Mutants of a minibinder against an Acidithiobacillus BRO-N domain-containing protein

The target was a BRO-N domain-containing protein from Acidithiobacillus.

Target sequence: MGNAQHGPAVHIWRIAFQDMEMRTTSSDGIHVWIAQDDVMEALQIPDPAYALKSVAAEDRATLSLGTDAPDDESEPADLPLINEIAVYEIMARFPTMPAEAFKTWLMQLRHFYFEIVTHADEGTDEGAVTLQ

Starting binder sequence: QIIEGGRTLLMIVTFYQKVKKKEVLKVIREHERELKKTKPRMKEFMGLSPKAELELELRPRTYYNKNGDLILKIDAFFWFIN

The two are predicted to dock like this:
Amino acid sequence: MGNAQHGPAVHIWRIAFQDMEMRTTSSDGIHVWIAQDDVMEALQIPDPAYALKSVAAEDRATLSLGTDAPDDESEPADLPLINEIAVYEIMARFPTMPAEAFKTWLMQLRHFYFEIVTHADEGTDEGAVTLQ
Amino acid sequence: QIIEGGRTLLMIVTFYQKVKKKEVLKVIREHERELKKTKPRMKEFMGLSPKAELELELRPRTYYNKNGDLILKIDAFFWFIN
């Protein structure tokens, strides 16, 4: 009976950057995805549409959190995301005042997700990966 | 930063998961157990002492999406207890 009685969970961690809550997620603990609008606001990007225009398709995603709930206006239908690669490129092209603090925060975020995703219920690595 | 009744909100995680109605409570308990395991990593991330007291508060609710699937939404709040 290898039945999956539930669909896979989709999780969003709301993690603070300064006075903002950033909506973040990661499935593999290696790439982190951040709500597009939250990044634009945190970095104080003057023209978000222009900044996003050059972001590669593979560095964009849309998280479907379900369709509109009939009676719950807090349920997002879709959440546009960009990953850390896109964020580094945007900070390089638009070096706004928050960018240095955001780089530090992003590094900490990536470490956080690596720890919680790759360590969850994993057995001890047998060391085969380290053979050379 | 939100401060409420001698506690400070550190972080919110939201789960969305398609579930069967009879399994809702079981799934909530499973998420709670898994989230409790993240407290040490949370403390490290937030720069808190390993002795810091964290309270986990789950606010679950369900709804049907437009496809007729039953969706469990859980907002889980990590509070730092002063």

All structures were computer models, and every effect on binding was predicted from them rather than measured.

The first mutant was E23D, and its predicted binding was a gain over the starting design. In the binder's helix, Glu23 had only grazed target Gln5, and the shorter Asp23 made similarly light contact with target Asn3 and Gln5. Elsewhere, binder Tyr63 gained a hydrogen bond to the backbone of target Gly66. These small changes did not clearly explain the gain. E23D became the current lead.

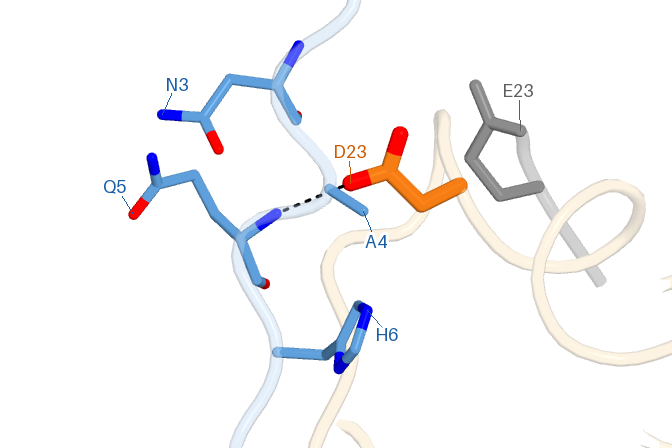
E23D beside target Asn3, Gln5 and His6, with the old side chain in gray, the new one in orange and target residues in blue. The close-ups each come from a single predicted structure, whose polar contacts are dashed; the text counts only contacts that most of the models share.

For T14Y/M42Y/R61H, the model estimated greatly diminished binding. In the current lead, Thr14 on the binder's second strand hydrogen-bonded to target Arg14 and the backbone of target Ile12. Met42 in the binder's helix rested against target Trp13, while Arg61 on its third strand had no consistent partner. The mutant could not be placed reliably on the target. Crowding by either tyrosine was plausible, but no single mutation could be blamed.

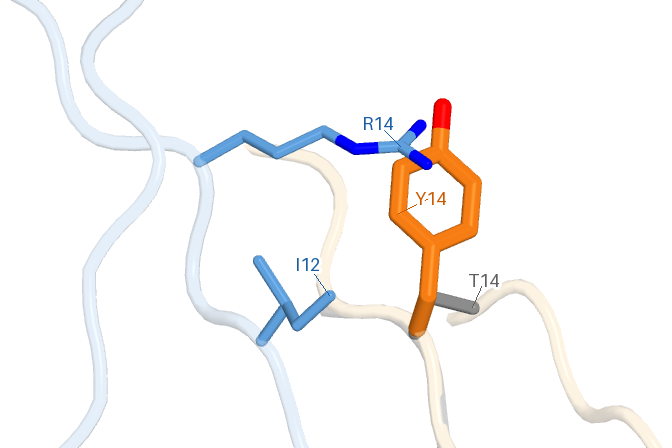
T14Y near target Ile12 and Arg14, with the mutant overlaid on the earlier design's pose.

The predicted affinity of K26F came out about even with the current lead. Binder Lys26, in the helix, had just reached target Asn3, and the phenylalanine found no lasting contact. The aromatic ring apparently had little to bury itself against here, and lysine was retained.

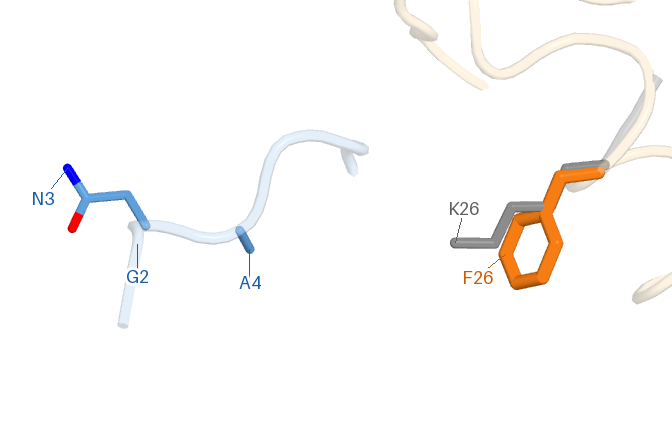
K26F and target Gly2, Asn3 and Ala4.

V13R/M42Q/K73H was predicted to make a much looser binder. Binder Val13 on the second strand and Met42 had both leaned on target Trp13, whereas binder Lys73 on the fourth strand made no regular contact. The model found no dependable binding arrangement for the mutant. Replacing two nonpolar neighbors of the tryptophan with charged or polar groups was a likely cause, though their effects were not separated.

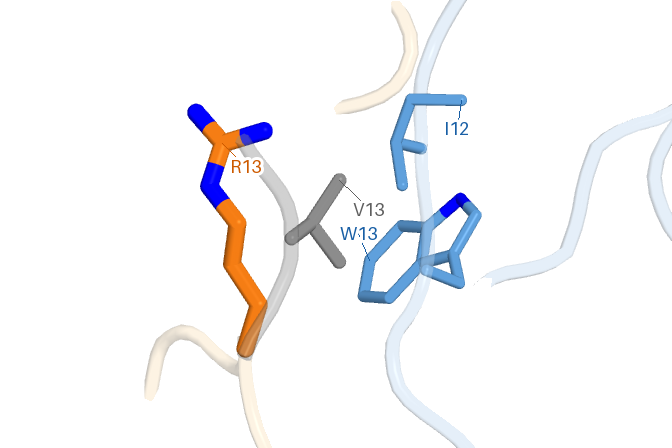
V13R with target Ile12 and Trp13.

Binding was computed for E34V/T38L/M42E, and the result was a large loss. All three sites lay in the binder's helix. Val34 lost the glutamate's faint contacts with the target's tail, and Leu38 only brushed target Ile116, where threonine had engaged both Trp13 and Ile116. Glu42 traded methionine's contact with target Trp13 for Phe112 and sat near the like charge of target Glu115. The binder also shifted. Poorer cover of the tryptophan and charge repulsion may both have contributed.

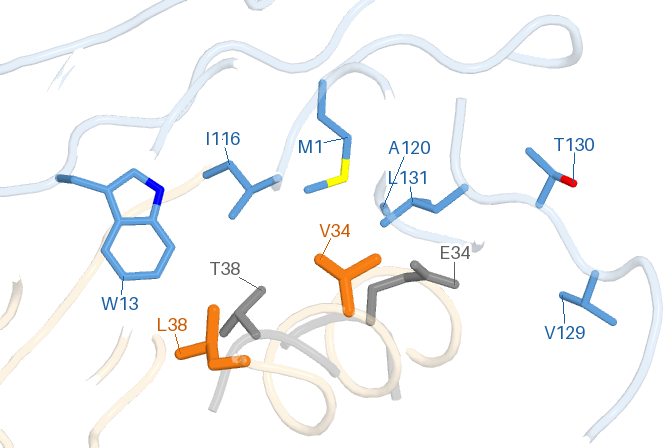
E34V and T38L among target Trp13, Ile116, Val129 and Leu131.

The model estimated that R61L left binding essentially unchanged. Neither arginine nor leucine held a consistent target contact from this third-strand site. Binder Lys73 picked up a salt bridge to target Asp72 without a net benefit, and the current lead still carried only E23D.

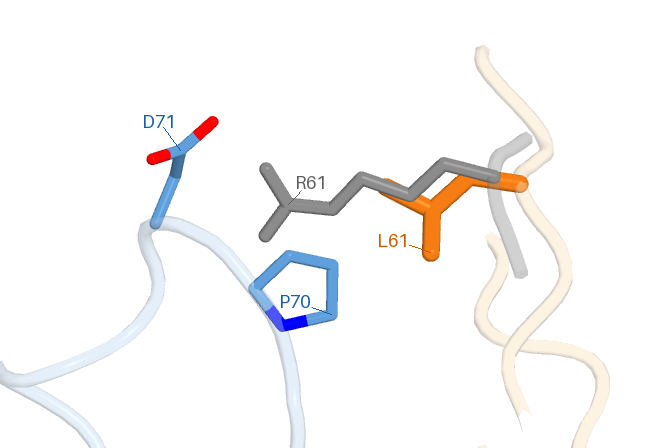
R61L near target Pro70 and Asp71.

The modelled affinity of V13I came out far behind the current lead. Isoleucine met target Trp13 as valine had, but further along the binder, Gln17, Val19 and Lys20 lost their respective contacts with target Pro8, His6 and Gln5. Binder Asp23 gained contact with that histidine. One extra methylene may have been enough to disturb how the strand lay along the target, and valine stayed.

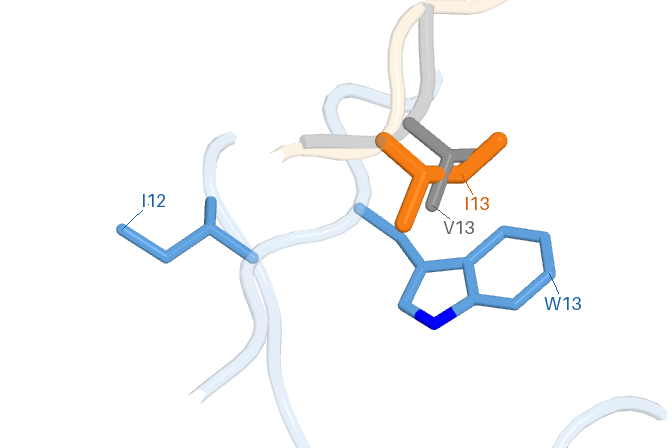
V13I beside target Ile12 and Trp13.

H31M/T38F/R41F likely made a looser binder, according to the model. Within the binder's helix, Met31 lost the histidine's light touch on target Ala9, and Phe38 reached target Ile116 and Leu131 but no longer Trp13. Phe41 kept arginine's neighbors, target Phe112, Glu115 and Ile116, without the salt bridge to Glu115. The binder moved, and its Tyr63 lost the hydrogen bond to target Gly66. Added hydrophobic bulk did not help in this combination.

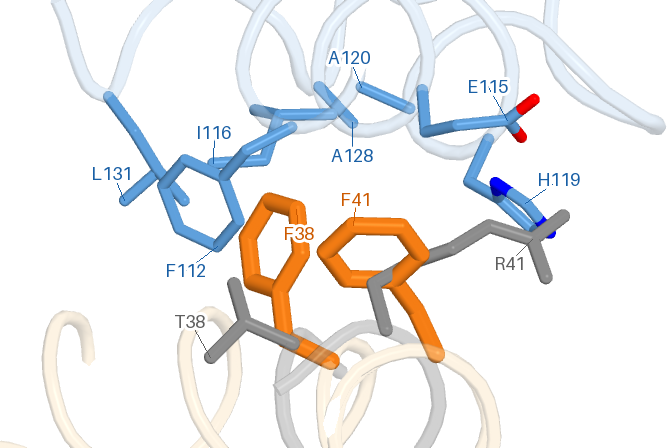
R41F and T38F with target Phe112, Glu115, Ile116 and Leu131.

For F15I, predicted binding showed a large gain over the current lead. Both side chains lay against target His11 from the binder's second strand. Around them, binder Val13 gained contact with target His11, binder Tyr16 with target Ile12, and binder Asp23 hydrogen-bonded to target His6. Binder Gln17, Arg41 and Tyr63 lost their respective contacts with target Pro8, Phe112 and Gly66. A compact, beta-branched side chain favors strand geometry and may have let the paired strands sit better together. E23D/F15I became the current lead.

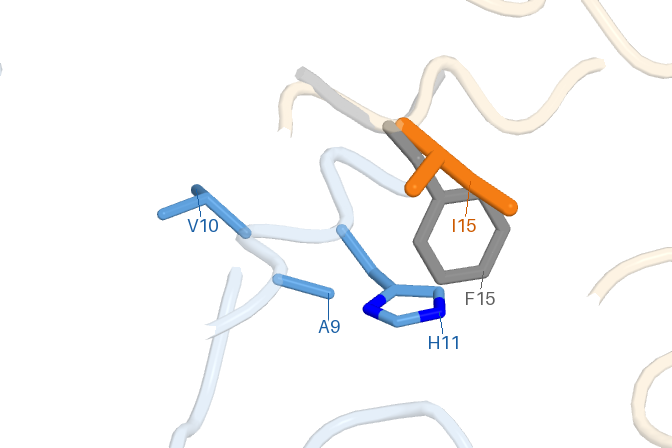
F15I alongside target Ala9, Val10 and His11.

The model estimated that V13L diminished binding. Leucine added target Ile12 to valine's contacts with His11 and Trp13, but the binder shifted. Its Leu35 came away from target Trp13, and its Phe45 from target Ile15 and Gln108. New contacts, including a salt bridge from binder Asp75 to target Arg14, did not compensate. The larger residue seemed to fit at the expense of the helix.

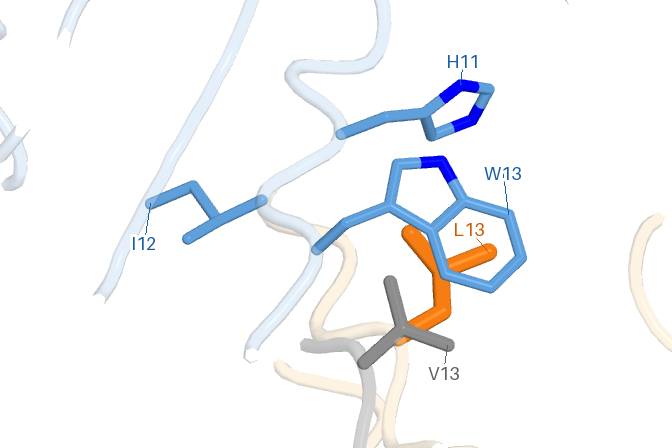
V13L with target His11, Ile12 and Trp13.

In computed affinity, K20S came out level with the current lead. Lys20, in a binder loop, had rested against target His6, while serine only skimmed Gln5 and His6. The binder resettled, bringing its Met11 to target Phe112 and its Thr38 to target Ile116. The long side chain appeared dispensable, but the mutation was not kept.

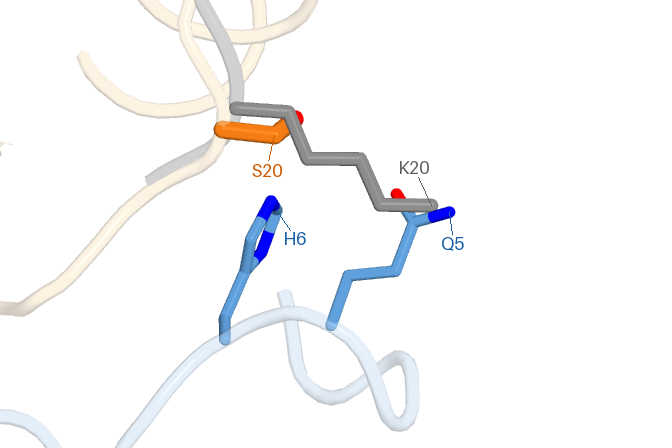
K20S near target Gln5 and His6.

V13A was expected to make a looser binder. Alanine still touched target Trp13 but no longer reached His11, although binder Thr38 gained contact with target Ile116. Taken with isoleucine and leucine, this suggested a narrow size preference, with alanine leaving the site underfilled.

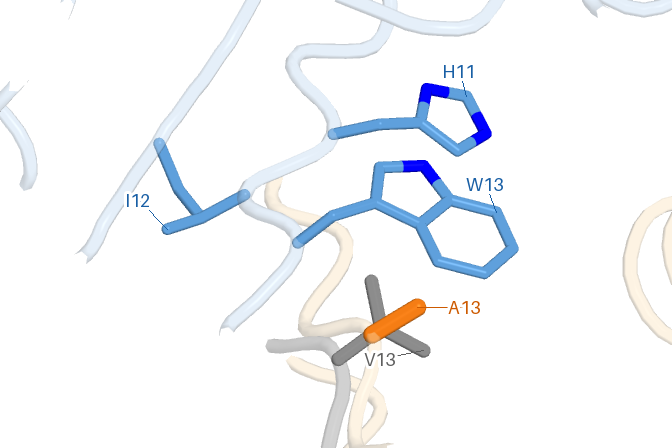
V13A beside target His11, Ile12 and Trp13.

Binding was modelled for I15Q, and the result was a large loss. Glutamine kept isoleucine's contact with target His11, added a hydrogen bond to it and reached target Ala9. Other contacts appeared elsewhere, though binder Val13 lost target His11. The contacts alone did not explain the loss. The cost of stripping water from an amide, and a weaker strand preference, may have outweighed them, and isoleucine stayed.

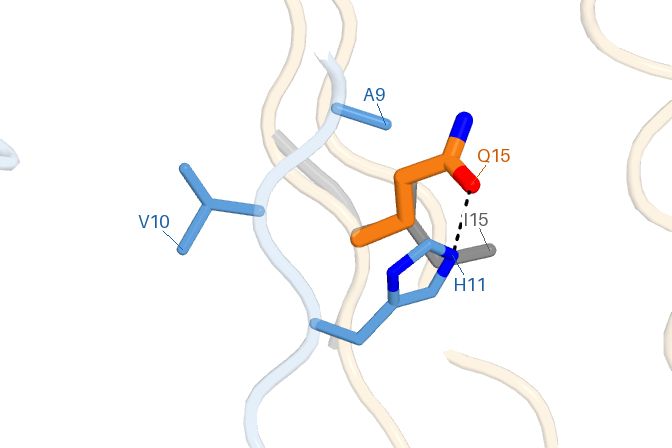
I15Q alongside target Ala9, Val10 and His11.

By the model's estimate, H31L weakened binding. His31 in the binder's helix had lightly touched target Ala9 and His11, and leucine held neither. Binder Arg41 gained target His119 and binder Asp75 paired with target Arg14, without making up the difference. The histidine's shape or polarity may have mattered more than its faint contacts suggested.

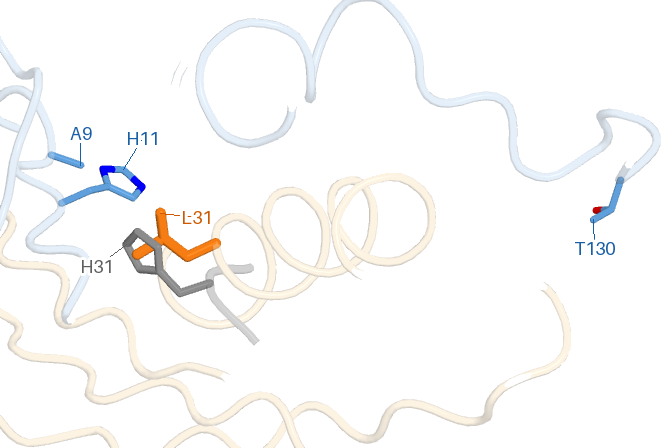
H31L with target Ala9, His11 and Thr130.

The predicted affinity of I12S/K37R/R41A came out ahead of the current lead. On the binder's second strand, Ser12 kept the backbone hydrogen bond to target Arg14 but gave up isoleucine's packing against it. In the helix, Arg37 grazed target Thr124, where lysine had no partner. Ala41 met target Phe112, replacing arginine's contact with target Ile116 and salt bridge to Glu115. Binder Met11, Val13 and Thr38 gained target Phe112, Ile12 and Trp13, respectively, while binder Tyr16 lost target Ile12 and binder Tyr63 lost a hydrogen bond to target Leu65. Smaller side chains may have let the nonpolar surfaces close up, but no mutation was tested alone. All three were carried into the current lead.

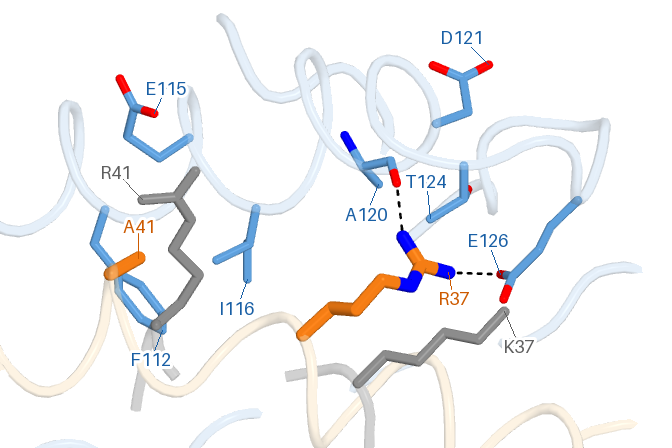
R41A and K37R among target Phe112, Glu115, Ile116 and Thr124.

K20P/E34D/R37K was predicted to bind neither more tightly nor more loosely. In the binder loop, Pro20 touched target His6 as well as lysine's partner Gln5, while neighboring Val19 lost His6, so one contact roughly replaced another. In the binder's helix, neither acid at position 34 engaged the target, and Lys37 dropped only a marginal contact with target Thr124. The current lead stood.

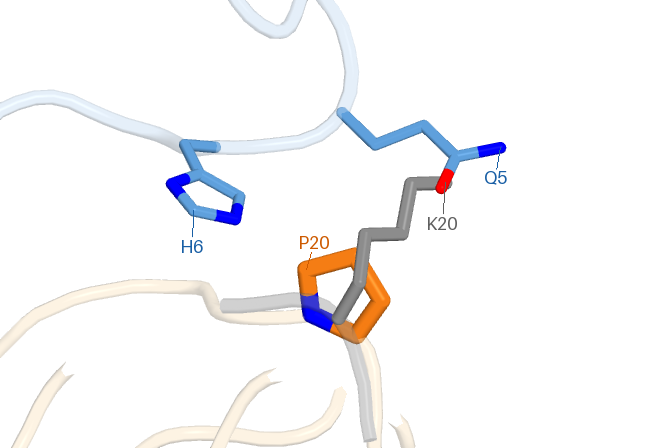
K20P near target Gln5 and His6.

For V13N, computed binding was on a par with the current lead. Valine had nestled against target His11, Ile12 and Trp13. Asparagine kept the tryptophan contact and hydrogen-bonded to His11 and the Ile12 backbone. It is close to valine in size, and those bonds probably paid for burying its polar group. The mutation was not adopted.

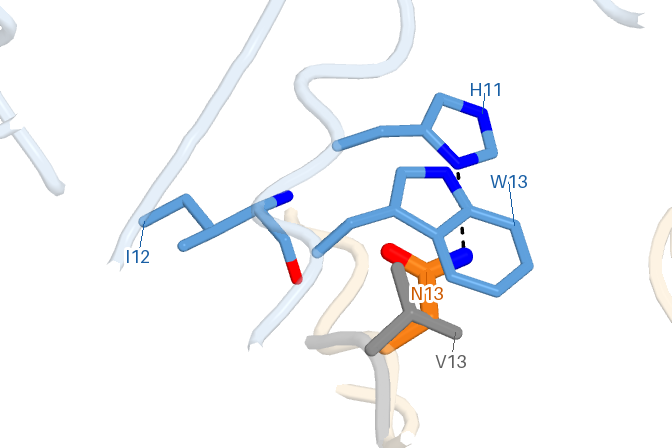
V13N with target His11, Ile12 and Trp13.

The model estimated that S12T/V13N/R37K did not appreciably change binding. Binder Thr12 made the same backbone hydrogen bond to target Arg14 as serine, and Asn13 repeated its hydrogen bonds to target His11 and Ile12. Binder Lys37 skimmed target Thr124 as arginine had. The two conservative swaps seemed to add nothing to V13N, and the current lead was retained.

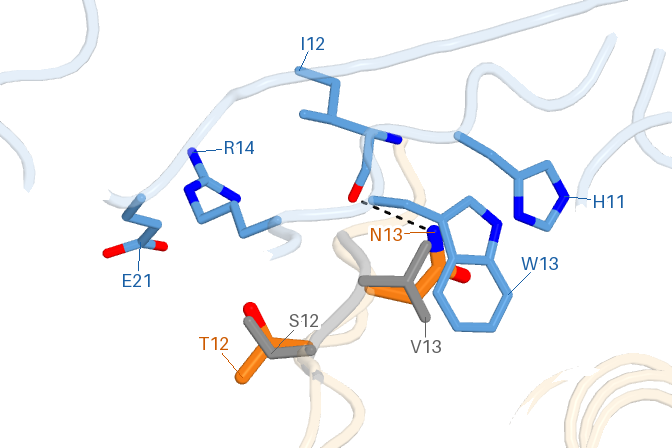
V13N and S12T beside target His11, Ile12, Trp13 and Arg14.

The modelled affinity of E34F/E44R/K66R came out even with the current lead. In the binder's helix, Phe34 reached target His11 and Val129, where glutamate had no partner, and Arg44 exchanged a hydrogen bond to target His111 for a salt bridge to Glu115. In a binder loop, Arg66 replaced a light touch on target Thr67 with a salt bridge to Asp68. The added contacts brought no predicted benefit, perhaps because such charges are already well satisfied by water, and the mutations were not kept.

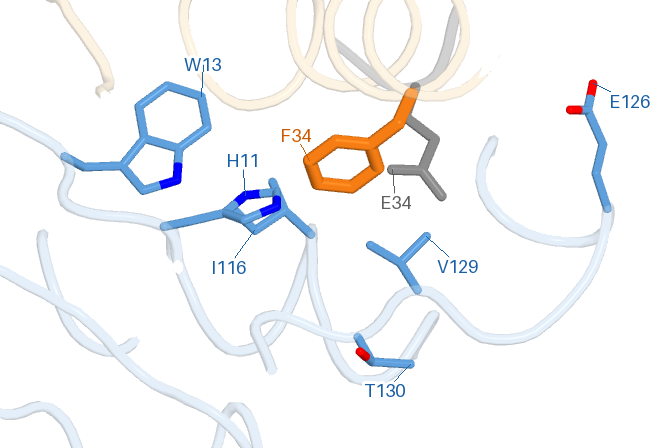
E34F among target His11, Trp13, Ile116 and Val129.

The best design overall was I12S/F15I/E23D/K37R/R41A. It was predicted to bind far better than the start, with a confidently modelled interface.

Final binder sequence: QIIEGGRTLLMSVTIYQKVKKKDVLKVIREHERELKRTKPAMKEFMGLSPKAELELELRPRTYYNKNGDLILKIDAFFWFIN

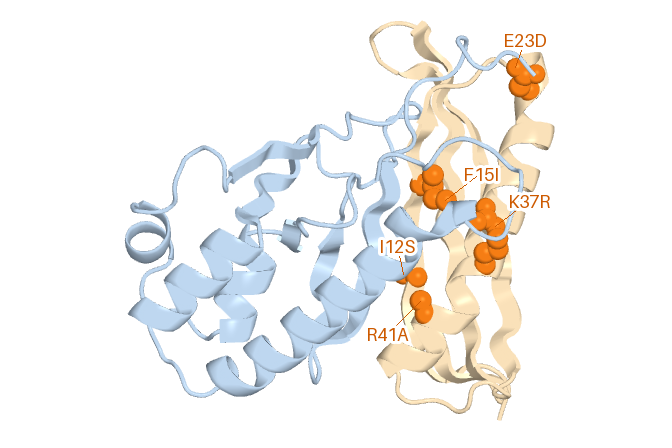
The final complex, with the target in pale blue, the binder in pale orange and side chains that differ from the start as orange spheres.

The predictions favored a binder that pairs a strand with the target, using backbone hydrogen bonds from binder positions 12, 14, 16 and 18 to target Arg14, Ile12, Val10 and Gly7. On that strand, position 15 did best with a compact, branched hydrophobic residue against target His11: isoleucine was far ahead of phenylalanine and glutamine. Position 13 called for something of valine's size, with hydrogen-bonded asparagine an equal alternative, while alanine, leucine and isoleucine all fell behind. Near the target's N-terminal segment, the binder's helix fared better with aspartate than glutamate at 23, and with histidine than leucine at 31.

The models also favored a largely nonpolar enclosure for target Trp13, formed by binder Met11, Val13, Leu35, Thr38, Met42 and Phe78, with binder Phe45 spanning target Ile15 and the helix around Phe112. Every mutant that replaced Met42 or Thr38 fared worse, though always alongside other mutations, so keeping both was the cautious choice. Small residues at binder positions 12 and 41 were favored as part of a combination, and positions 20, 26 and 61 tolerated the single substitutions tried. The predictions argued against crowding the paired strand, uncovering target Trp13, or assuming that an extra hydrogen bond or salt bridge would tighten binding.